Side-chain changes in an antibody Fv against an HMA domain-containing protein

The target is an HMA domain-containing protein from Actinomycetaceae, possibly just one domain of it: MANIDLDVKGMTCGHCVMSVTEELSEIGTVESVNVDLSGNADVASKVHVSTTGDVSDDELRDAIVEAGFELAGINR

The starting Fv, with each chain numbered sequentially: VH: QVQLQQWGAGLLKPSETLSLTCAVYGGSTSSVLYSWIRQPPGKGLEWIGEIDNNGITNYNPSLKSRVTMSVDTSKNQFSLKVSSVTAADTAVYFCARTDVGNLEMDVWGKGTTVTVSS VL: QSVLTQPPSASGTPGQRVSISCSGSSSNIGASNVWWYQQLPGTAPKLLIFRNDKRPSGVPDRFSGSKSGTSASLAISGLRSEDEADYYCAAFDLKEKELVFGTGTKVTVL

Co-folded model of the target and the binder:
Amino acid sequence: MANIDLDVKGMTCGHCVMSVTEELSEIGTVESVNVDLSGNADVASKVHVSTTGDVSDDELRDAIVEAGFELAGINR
Amino acid sequence: QVQLQQWGAGLLKPSETLSLTCAVYGGSTSSVLYSWIRQPPGKGLEWIGEIDNNGITNYNPSLKSRVTMSVDTSKNQFSLKVSSVTAADTAVYFCARTDVGNLEMDVWGKGTTVTVSS
Amino acid sequence: QSVLTQPPSASGTPGQRVSISCSGSSSNIGASNVWWYQQLPGTAPKLLIFRNDKRPSGVPDRFSGSKSGTSASLAISGLRSEDEADYYCAAFDLKEKELVFGTGTKVTVL
Repeated sequence: MANIDLDVKGMTCGHCVMSVTEELSEIGTVESVNVDLSGNADVASKVHVSTTGDVSDDELRDAIVEAGFELAGINR
Repeated sequence: QVQLQQWGAGLLKPSETLSLTCAVYGGSTSSVLYSWIRQPPGKGLEWIGEIDNNGITNYNPSLKSRVTMSVDTSKNQFSLKVSSVTAADTAVYFCARTDVGNLEMDVWGKGTTVTVSS
Repeated sequence: QSVLTQPPSASGTPGQRVSISCSGSSSNIGASNVWWYQQLPGTAPKLLIFRNDKRPSGVPDRFSGSKSGTSASLAISGLRSEDEADYYCAAFDLKEKELVFGTGTKVTVL
């Protein structure tokens, strides 16, 4: 069980949070997602991911890109 | 089960400010998105805007200059104000709430008819 | 404001299949998940489909959604008289930062 913090750019509103939460939650080992929305597209929002097993950097990046945003950092 | 109740003045004169409130019964108060949507008589749905549980807003660009939304988490309520109304603002106004972590929990109020006299 | 284009009406007889198209752009349907709402006469809209093709609990499986490119479709199989309603698609537009509703389709059961 691990916590992963993502820095995500381009998120400005509640529907952006919905999209990111949806895509990350499709990853089978993701247990929960909590977004601290910055409200500014040029400032990364903090996305807190709780996991029950391994999640690769590529899986995280693919989910963020699929949601329509840019993954600027991963902190394990 | 989540239920919404909405209220506010239904008859306005031009230039007045529309003010509506929506109370939420049940459901989580975190990871939620609150919305207002309107529907003019005989016409389609128009999104007015949204506010999250932390007060971050996003408004319809065509209405942004006249719209203010707020949330009062202590009362589990959220509000809409539309300033400088005209006859074009005559519509049924719906509040809605979506659970960000469980998207099928997308619930709407019954609507408030707002008429702006000509 | 951007709009998603739907046919203004669709009709069928009981038991038939009716499809409703929803045409958008690369910045809305092409980039975001599609929602469908059913609005029975005199009532508030109710969520019918989320995430392009998922049904909420309580929505019959004769309602189905799909998305391809910049377009989406709602299908109603086994049409029933209680399906007579207005149907709206919606998608978030990532460029304009707004939720966009479709123009609406009135379904009539003949």

Every structure and every shift in binding described here is a computed prediction, not a measurement.

The starting Fv is our first parent, and the first step changes light-chain Leu94 to Ser. The leucine, in CDR-L3, only grazes target Ala67 and Gly68. Compared with the parent, has binding improved?

Prediction: No, it is on a par, and the parent stays. The serine makes no lasting contact, and the leucine probably had little to contribute.

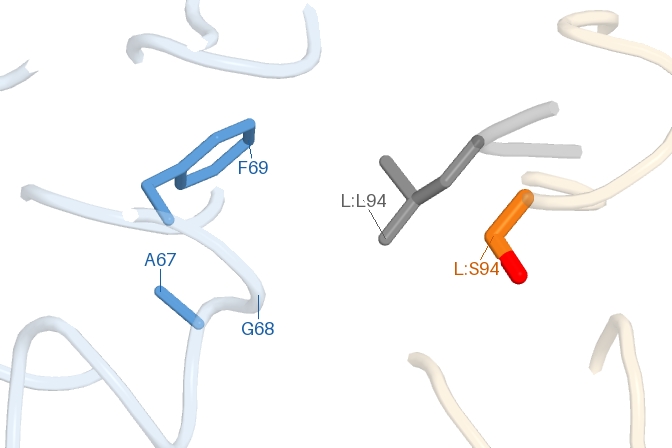
Light-chain Leu94 to Ser, with the old side chain in gray, the new one in orange, and target Ala67, Gly68 and Phe69 in blue. Dashes in these pictures mark polar contacts in a single prediction; the text follows the consensus of the predictions, so the two can differ.

Now take heavy-chain Val100 to Phe together with light-chain Arg51 to His. The valine, in CDR-H3, rests against target Val17, Met18 and Thr21. The arginine, in CDR-L2, touches target Glu22 and forms a salt bridge with Glu26. Is this variant better, worse or the same?

Prediction: About the same, so neither change is kept. The phenylalanine meets target Gly14, Val17 and Met18. The histidine touches both glutamates without a salt bridge, but light-chain Lys54 now pairs with target Glu26, which may compensate.

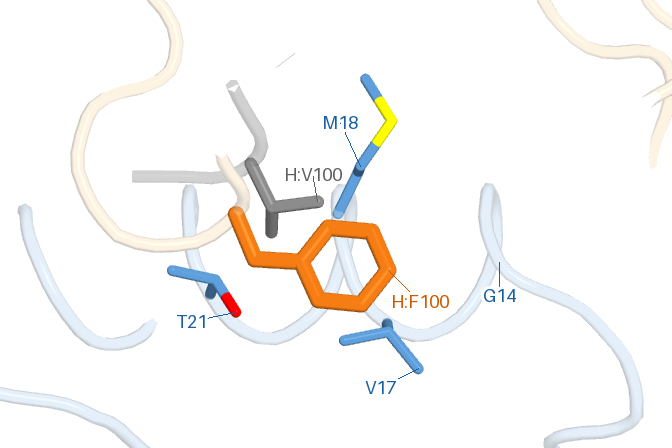
Heavy-chain Val100 to Phe, beside target Gly14, Val17, Met18 and Thr21.

Suppose light-chain Arg51 to His comes instead with heavy-chain Leu33 to Thr. This CDR-H1 leucine lies against target Gly14, His15 and Met18. Is the pair an improvement on the parent?

Prediction: No, it is a large setback. The Fv cannot be placed reliably on the target, so there are no new contacts to read. Since the histidine is tolerated in the previous pairing, suspicion falls on the shorter, more polar threonine, though it is not tested alone.

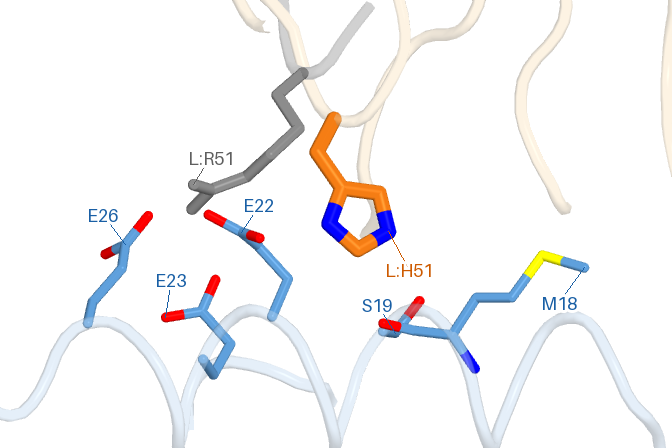
Light-chain Arg51 to His, near target Glu22, Glu23 and Glu26.

Heavy-chain Gly101, in CDR-H3, has no consistent contact with the target. Does changing Gly101 to Gln make the association less stable?

Prediction: No, it becomes more stable, and this variant is the new parent. The glutamine forms a hydrogen bond to the backbone of target Val33, in a strand. A long side chain ending in an amide seems to reach a polar group that glycine cannot.

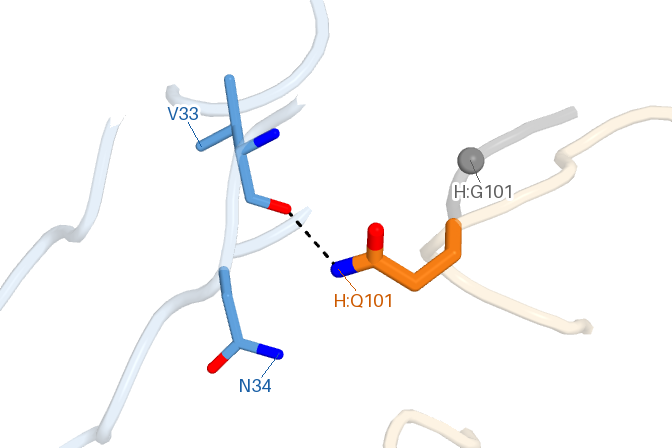
Heavy-chain Gly101 to Gln, with target Val33 and Asn34.

Consider two changes in CDR-L3, light-chain Phe92 to Met and Leu94 to Phe. Phe92 sits against target Cys13 and His15, while Leu94 brushes target Ala67 and Gly68. Do they weaken or strengthen binding?

Prediction: They weaken it. The methionine keeps target His15 but loses Cys13, and the new phenylalanine only skims target Ser19, Ala67 and Phe69. Light-chain Trp35 gains a contact with target His15. Losing the ring at position 92 may be the cost, but the two effects cannot be separated.

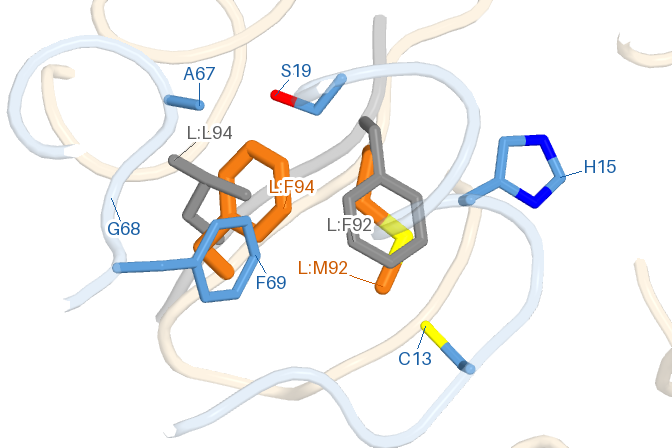
Light-chain Phe92 to Met and Leu94 to Phe, among target Cys13, His15, Ser19, Ala67, Gly68 and Phe69.

Next comes light-chain Arg51 to Lys, replacing the residue that leans on target Glu22 and pairs with Glu26. Has binding improved over the parent?

Prediction: No, it is about level, and arginine stays. Lysine preserves both the contact and the salt bridge, so either positive side chain appears to serve.

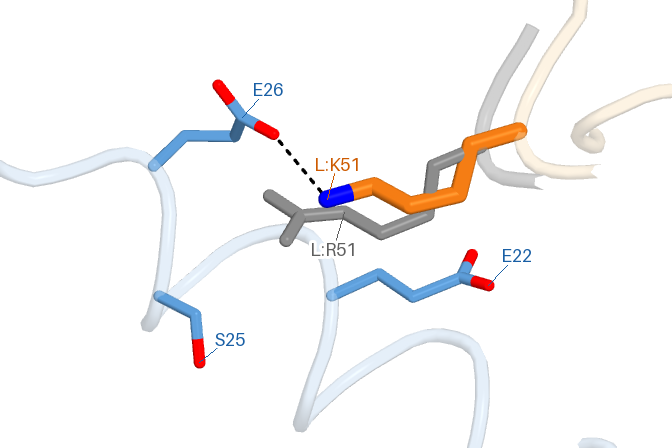
Light-chain Arg51 to Lys, facing target Glu22, Ser25 and Glu26.

This step combines heavy-chain Leu103 to Asn with light-chain Phe92 to Ile. The leucine, in CDR-H3, touches target Met18 and Glu22, and the phenylalanine touches target Cys13 and His15. Is binding better, worse or the same?

Prediction: Worse. The asparagine loses target Met18 and the isoleucine loses target Cys13, although light-chain Lys97 picks up target Thr12. Reduced nonpolar packing at either position could be responsible.

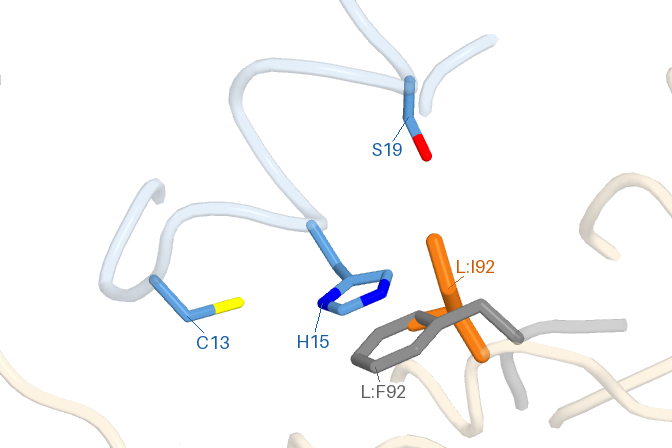
Light-chain Phe92 to Ile, near target Cys13, His15 and Ser19.

Light-chain Leu99, in CDR-L3, also lies against target His15. Is Leu99 to Gly an improvement on the parent?

Prediction: No, it is a step backward. Glycine holds no regular contact with the target. Removing the side chain probably takes away part of the wall around the histidine, and it may also loosen the loop.

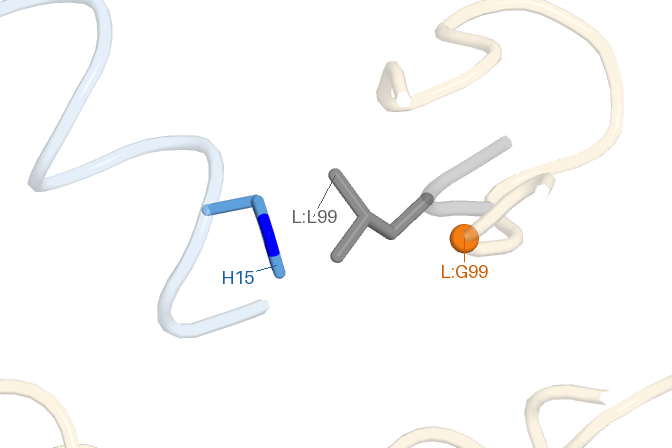
Light-chain Leu99 to Gly, beside target His15.

Heavy-chain Glu50, in CDR-H2, forms hydrogen bonds to the backbone of target Gly14 and His15, and it both touches and hydrogen-bonds to the His15 side chain. Does Glu50 to Asn make the association less stable?

Prediction: Yes, far less stable, and no dependable bound structure emerges. A carboxylate is well suited to accepting hydrogen bonds from the exposed backbone amides at the start of a helix. Asparagine, shorter and uncharged, probably cannot reproduce that network.

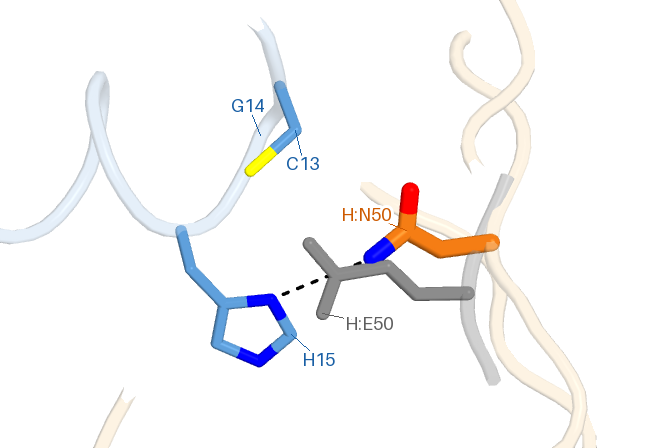
Heavy-chain Glu50 to Asn, with target Cys13, Gly14 and His15.

Now pair heavy-chain Val100 to Gln with light-chain Phe92 to Thr. In the present parent, the valine contacts target Met18 and the phenylalanine contacts target Cys13 and His15. Does binding weaken or strengthen?

Prediction: It weakens. The glutamine touches target Val17 and Met18 and adds a hydrogen bond to the Gly14 backbone, while the threonine retains only target His15. The small threonine may cost more than the glutamine offers, though burying an amide can carry its own penalty.

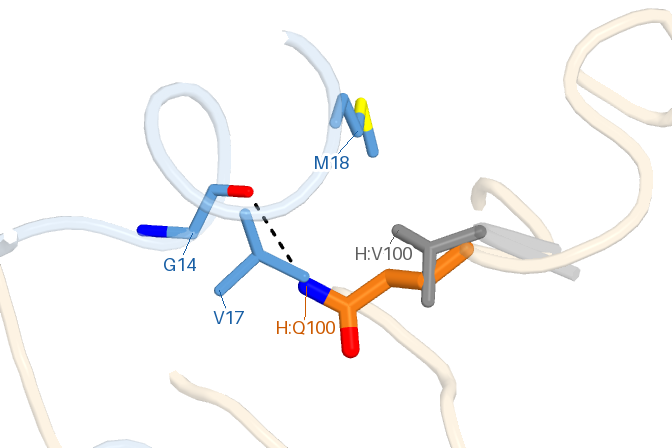
Heavy-chain Val100 to Gln, alongside target Gly14, Val17 and Met18.

In CDR-L1, light-chain Asn33 touches target Glu22 and forms a hydrogen bond to it. With Asn33 to Leu, has binding improved relative to the parent?

Prediction: No, it is much the same, and the change is dropped. Leucine keeps the contact without the hydrogen bond, and heavy-chain Leu103 gains target Thr21. Perhaps the bond is worth little, or the extra packing offsets its loss.

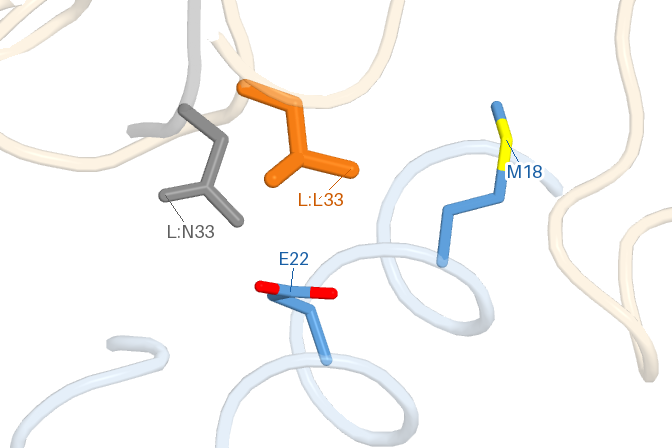
Light-chain Asn33 to Leu, near target Met18 and Glu22.

Light-chain Phe92 to Tyr adds a single hydroxyl to the ring that meets target Cys13 and His15. Is this better than the parent, worse or the same?

Prediction: Worse. Tyrosine touches the same two residues, so the contacts do not explain the result. One possibility is that the site has no room or partner for the hydroxyl.

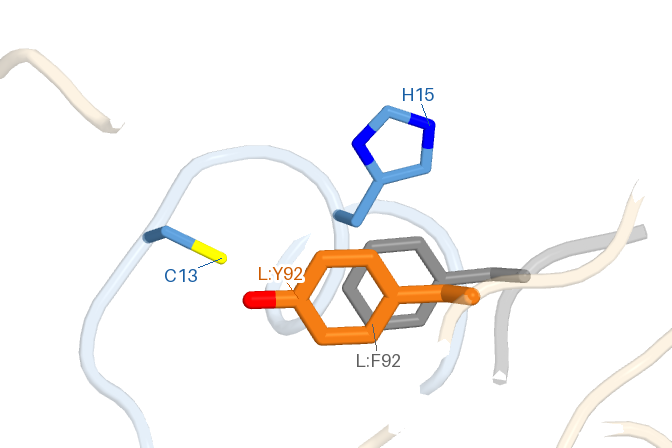
Light-chain Phe92 to Tyr, beside target Cys13 and His15.

Suppose two residues trade identities, heavy-chain Leu103 to Phe and light-chain Phe92 to Leu. In the parent, the first rests on target Met18 and Glu22, the second on target Cys13 and His15. Is the exchange an improvement?

Prediction: No, it loses ground. Both positions keep their partners, with the new phenylalanine adding target Thr21 and the new leucine adding target Cys16. Among other gains, light-chain Arg51 forms a salt bridge with target Glu23. These contacts do not account for the decline. Still, all five variants that replace light-chain Phe92 fare worse, which suggests that its particular shape matters.

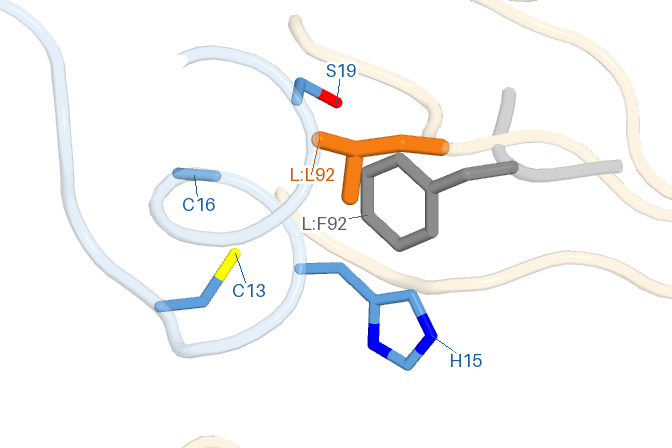
Light-chain Phe92 to Leu, among target Cys13, His15, Cys16 and Ser19.

Heavy-chain Asp52, in CDR-H2, makes only glancing contact with target Leu37. Does Asp52 to Tyr make the association less stable?

Prediction: No, it becomes far more stable, and Tyr52 joins Gln101 in the parent's heavy chain. The tyrosine lies against target Gly14, Val17 and Leu37. Nearby, heavy-chain Asn54 gains a hydrogen bond to the backbone of target Leu37, and heavy-chain Ile56 reaches target Ser38. An aromatic ring probably covers this nonpolar patch much better than a short, charged side chain.

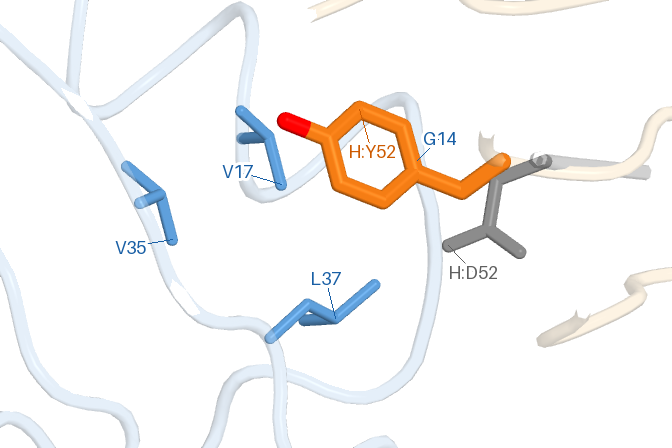
Heavy-chain Asp52 to Tyr, with target Gly14, Val17, Val35 and Leu37.

Take light-chain Asn33 to Lys together with light-chain Leu94 to Arg. The asparagine hydrogen-bonds to target Glu22, and the leucine just reaches target Ala67. Does the pair weaken or strengthen binding?

Prediction: It strengthens binding, and both changes enter the parent. The lysine lies along target Glu22 and Glu26 and forms salt bridges with Glu23 and Glu26. The arginine touches target Ala67 and hydrogen-bonds to the backbone of Glu66 and Ala67, while light-chain Trp35 gains a hydrogen bond to target Glu22.

There are losses too: heavy-chain Glu50 gives up its bond to target Gly14, heavy-chain Ile56 leaves target Ser38, and light-chain Phe92 leaves target Cys13. Positive side chains plausibly suit both the acidic patch and the backbone carbonyls at a helix end, but neither change can take the credit alone.

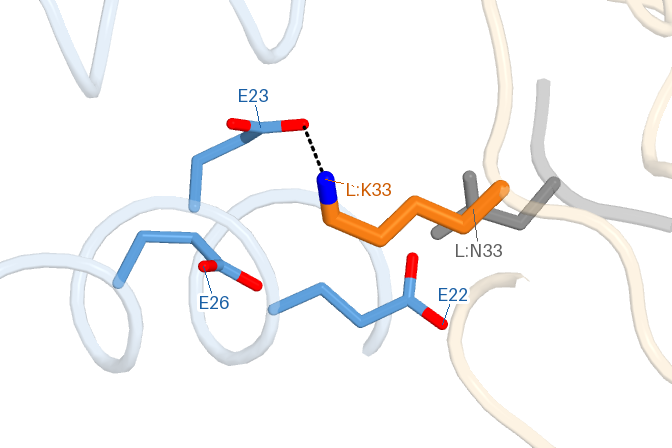
Light-chain Asn33 to Lys, facing target Glu22, Glu23 and Glu26.

Heavy-chain Ser31, in CDR-H1, lightly brushes target Asn34. With Ser31 to Asn, has binding improved over the parent?

Prediction: No, it is on a par, and serine stays. The asparagine only grazes target Asn34 and Val35, and heavy-chain Val100 loses touch with target Met18. Position 31 seems too peripheral for this modest change to matter.

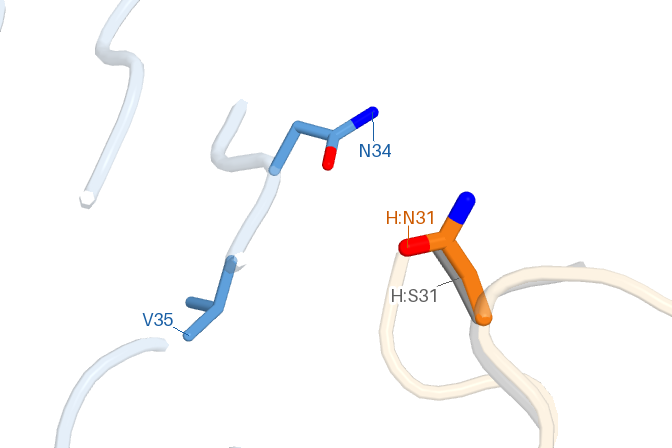
Heavy-chain Ser31 to Asn, near target Asn34 and Val35.

Now consider heavy-chain Ile56 to Asp with light-chain Leu99 to Phe. The isoleucine, in CDR-H2, sits on target Leu37 and Gly39, and the leucine on target His15. Is the variant better, worse or the same?

Prediction: Far worse. The phenylalanine still meets target His15, but the aspartate hardly reaches target Leu37. Heavy-chain Asn54 and light-chain Trp35 lose their hydrogen bonds to the target, and heavy-chain Asn58 comes away from target Cys13. A charge beside the nonpolar patch is a likely cause, although crowding by the larger ring may contribute.

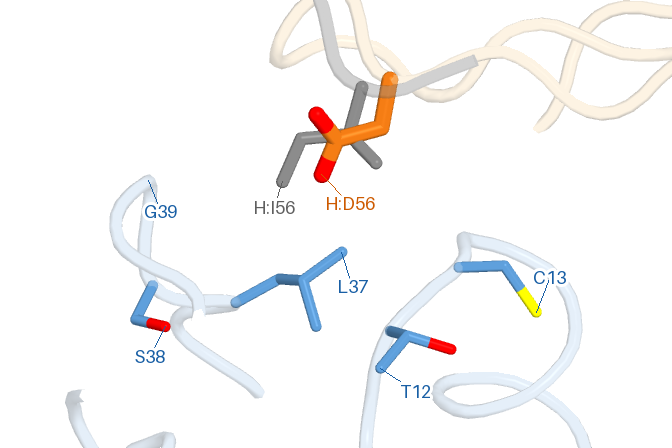
Heavy-chain Ile56 to Asp, with target Thr12, Cys13, Leu37, Ser38 and Gly39.

Light-chain Arg51 to Lys returns, now in a parent carrying light-chain Lys33. The arginine still touches target Glu22 and pairs with Glu26. Is lysine an improvement in this setting?

Prediction: No, it is about even, and the parent stands. This time the lysine only skims the two glutamates, and some packing shifts elsewhere, with heavy-chain Leu33 and Val100 losing target Met18. The salt bridge from position 51 may be dispensable when another positive residue pairs with target Glu26.

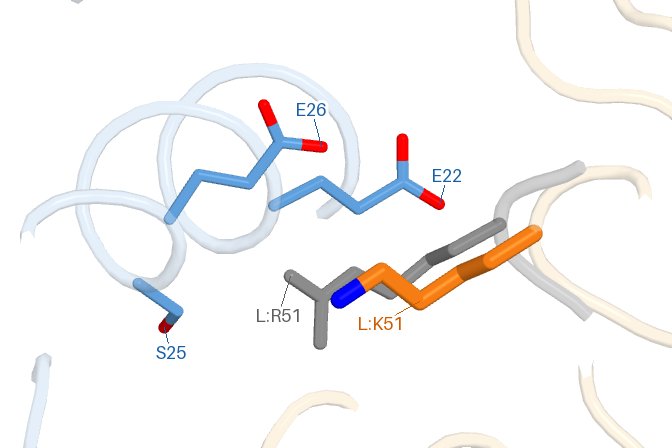
Light-chain Arg51 to Lys, beside target Glu22, Ser25 and Glu26.

The best design overall carries heavy-chain Asp52 to Tyr and Gly101 to Gln, with light-chain Asn33 to Lys and Leu94 to Arg. It is predicted to bind far better than the starting Fv, and its interface is modelled with confidence.

Its sequence: VH: QVQLQQWGAGLLKPSETLSLTCAVYGGSTSSVLYSWIRQPPGKGLEWIGEIYNNGITNYNPSLKSRVTMSVDTSKNQFSLKVSSVTAADTAVYFCARTDVQNLEMDVWGKGTTVTVSS VL: QSVLTQPPSASGTPGQRVSISCSGSSSNIGASKVWWYQQLPGTAPKLLIFRNDKRPSGVPDRFSGSKSGTSASLAISGLRSEDEADYYCAAFDRKEKELVFGTGTKVTVL

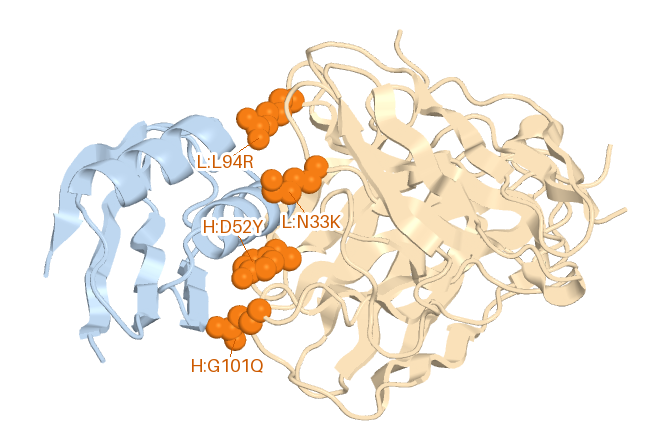
The whole final complex, with the target in pale blue, the binder in pale orange, and side chains that differ from the start as orange spheres.

So what does this target want from a binder? Around target His15, the predictions favor a hydrogen-bonding carboxylate at heavy-chain Glu50, with nonpolar walls from light-chain Phe92 and Leu99. Over target Gly14, Val17, Met18 and Leu37, they favor a hydrophobic cover, formed by the ring of heavy-chain Tyr52 along with heavy-chain Leu33, Ile56, Val100 and Leu103.

Toward target Glu22, Glu23 and Glu26, they favor positive charge, supplied here by light-chain Lys33 and Arg51, with lysine also acceptable at 51. They also favor long polar side chains that reach the target's backbone, as heavy-chain Gln101 and light-chain Arg94 do, although light-chain Lys33 and Arg94 are supported only as a pair.

The predictions argue most directly against asparagine at heavy-chain 50, glycine at light-chain 99, and even so close a substitute as tyrosine at light-chain 92. Less certainly, because the evidence comes from paired changes, they discourage small polar or charged residues at heavy-chain 33, 56 and 103.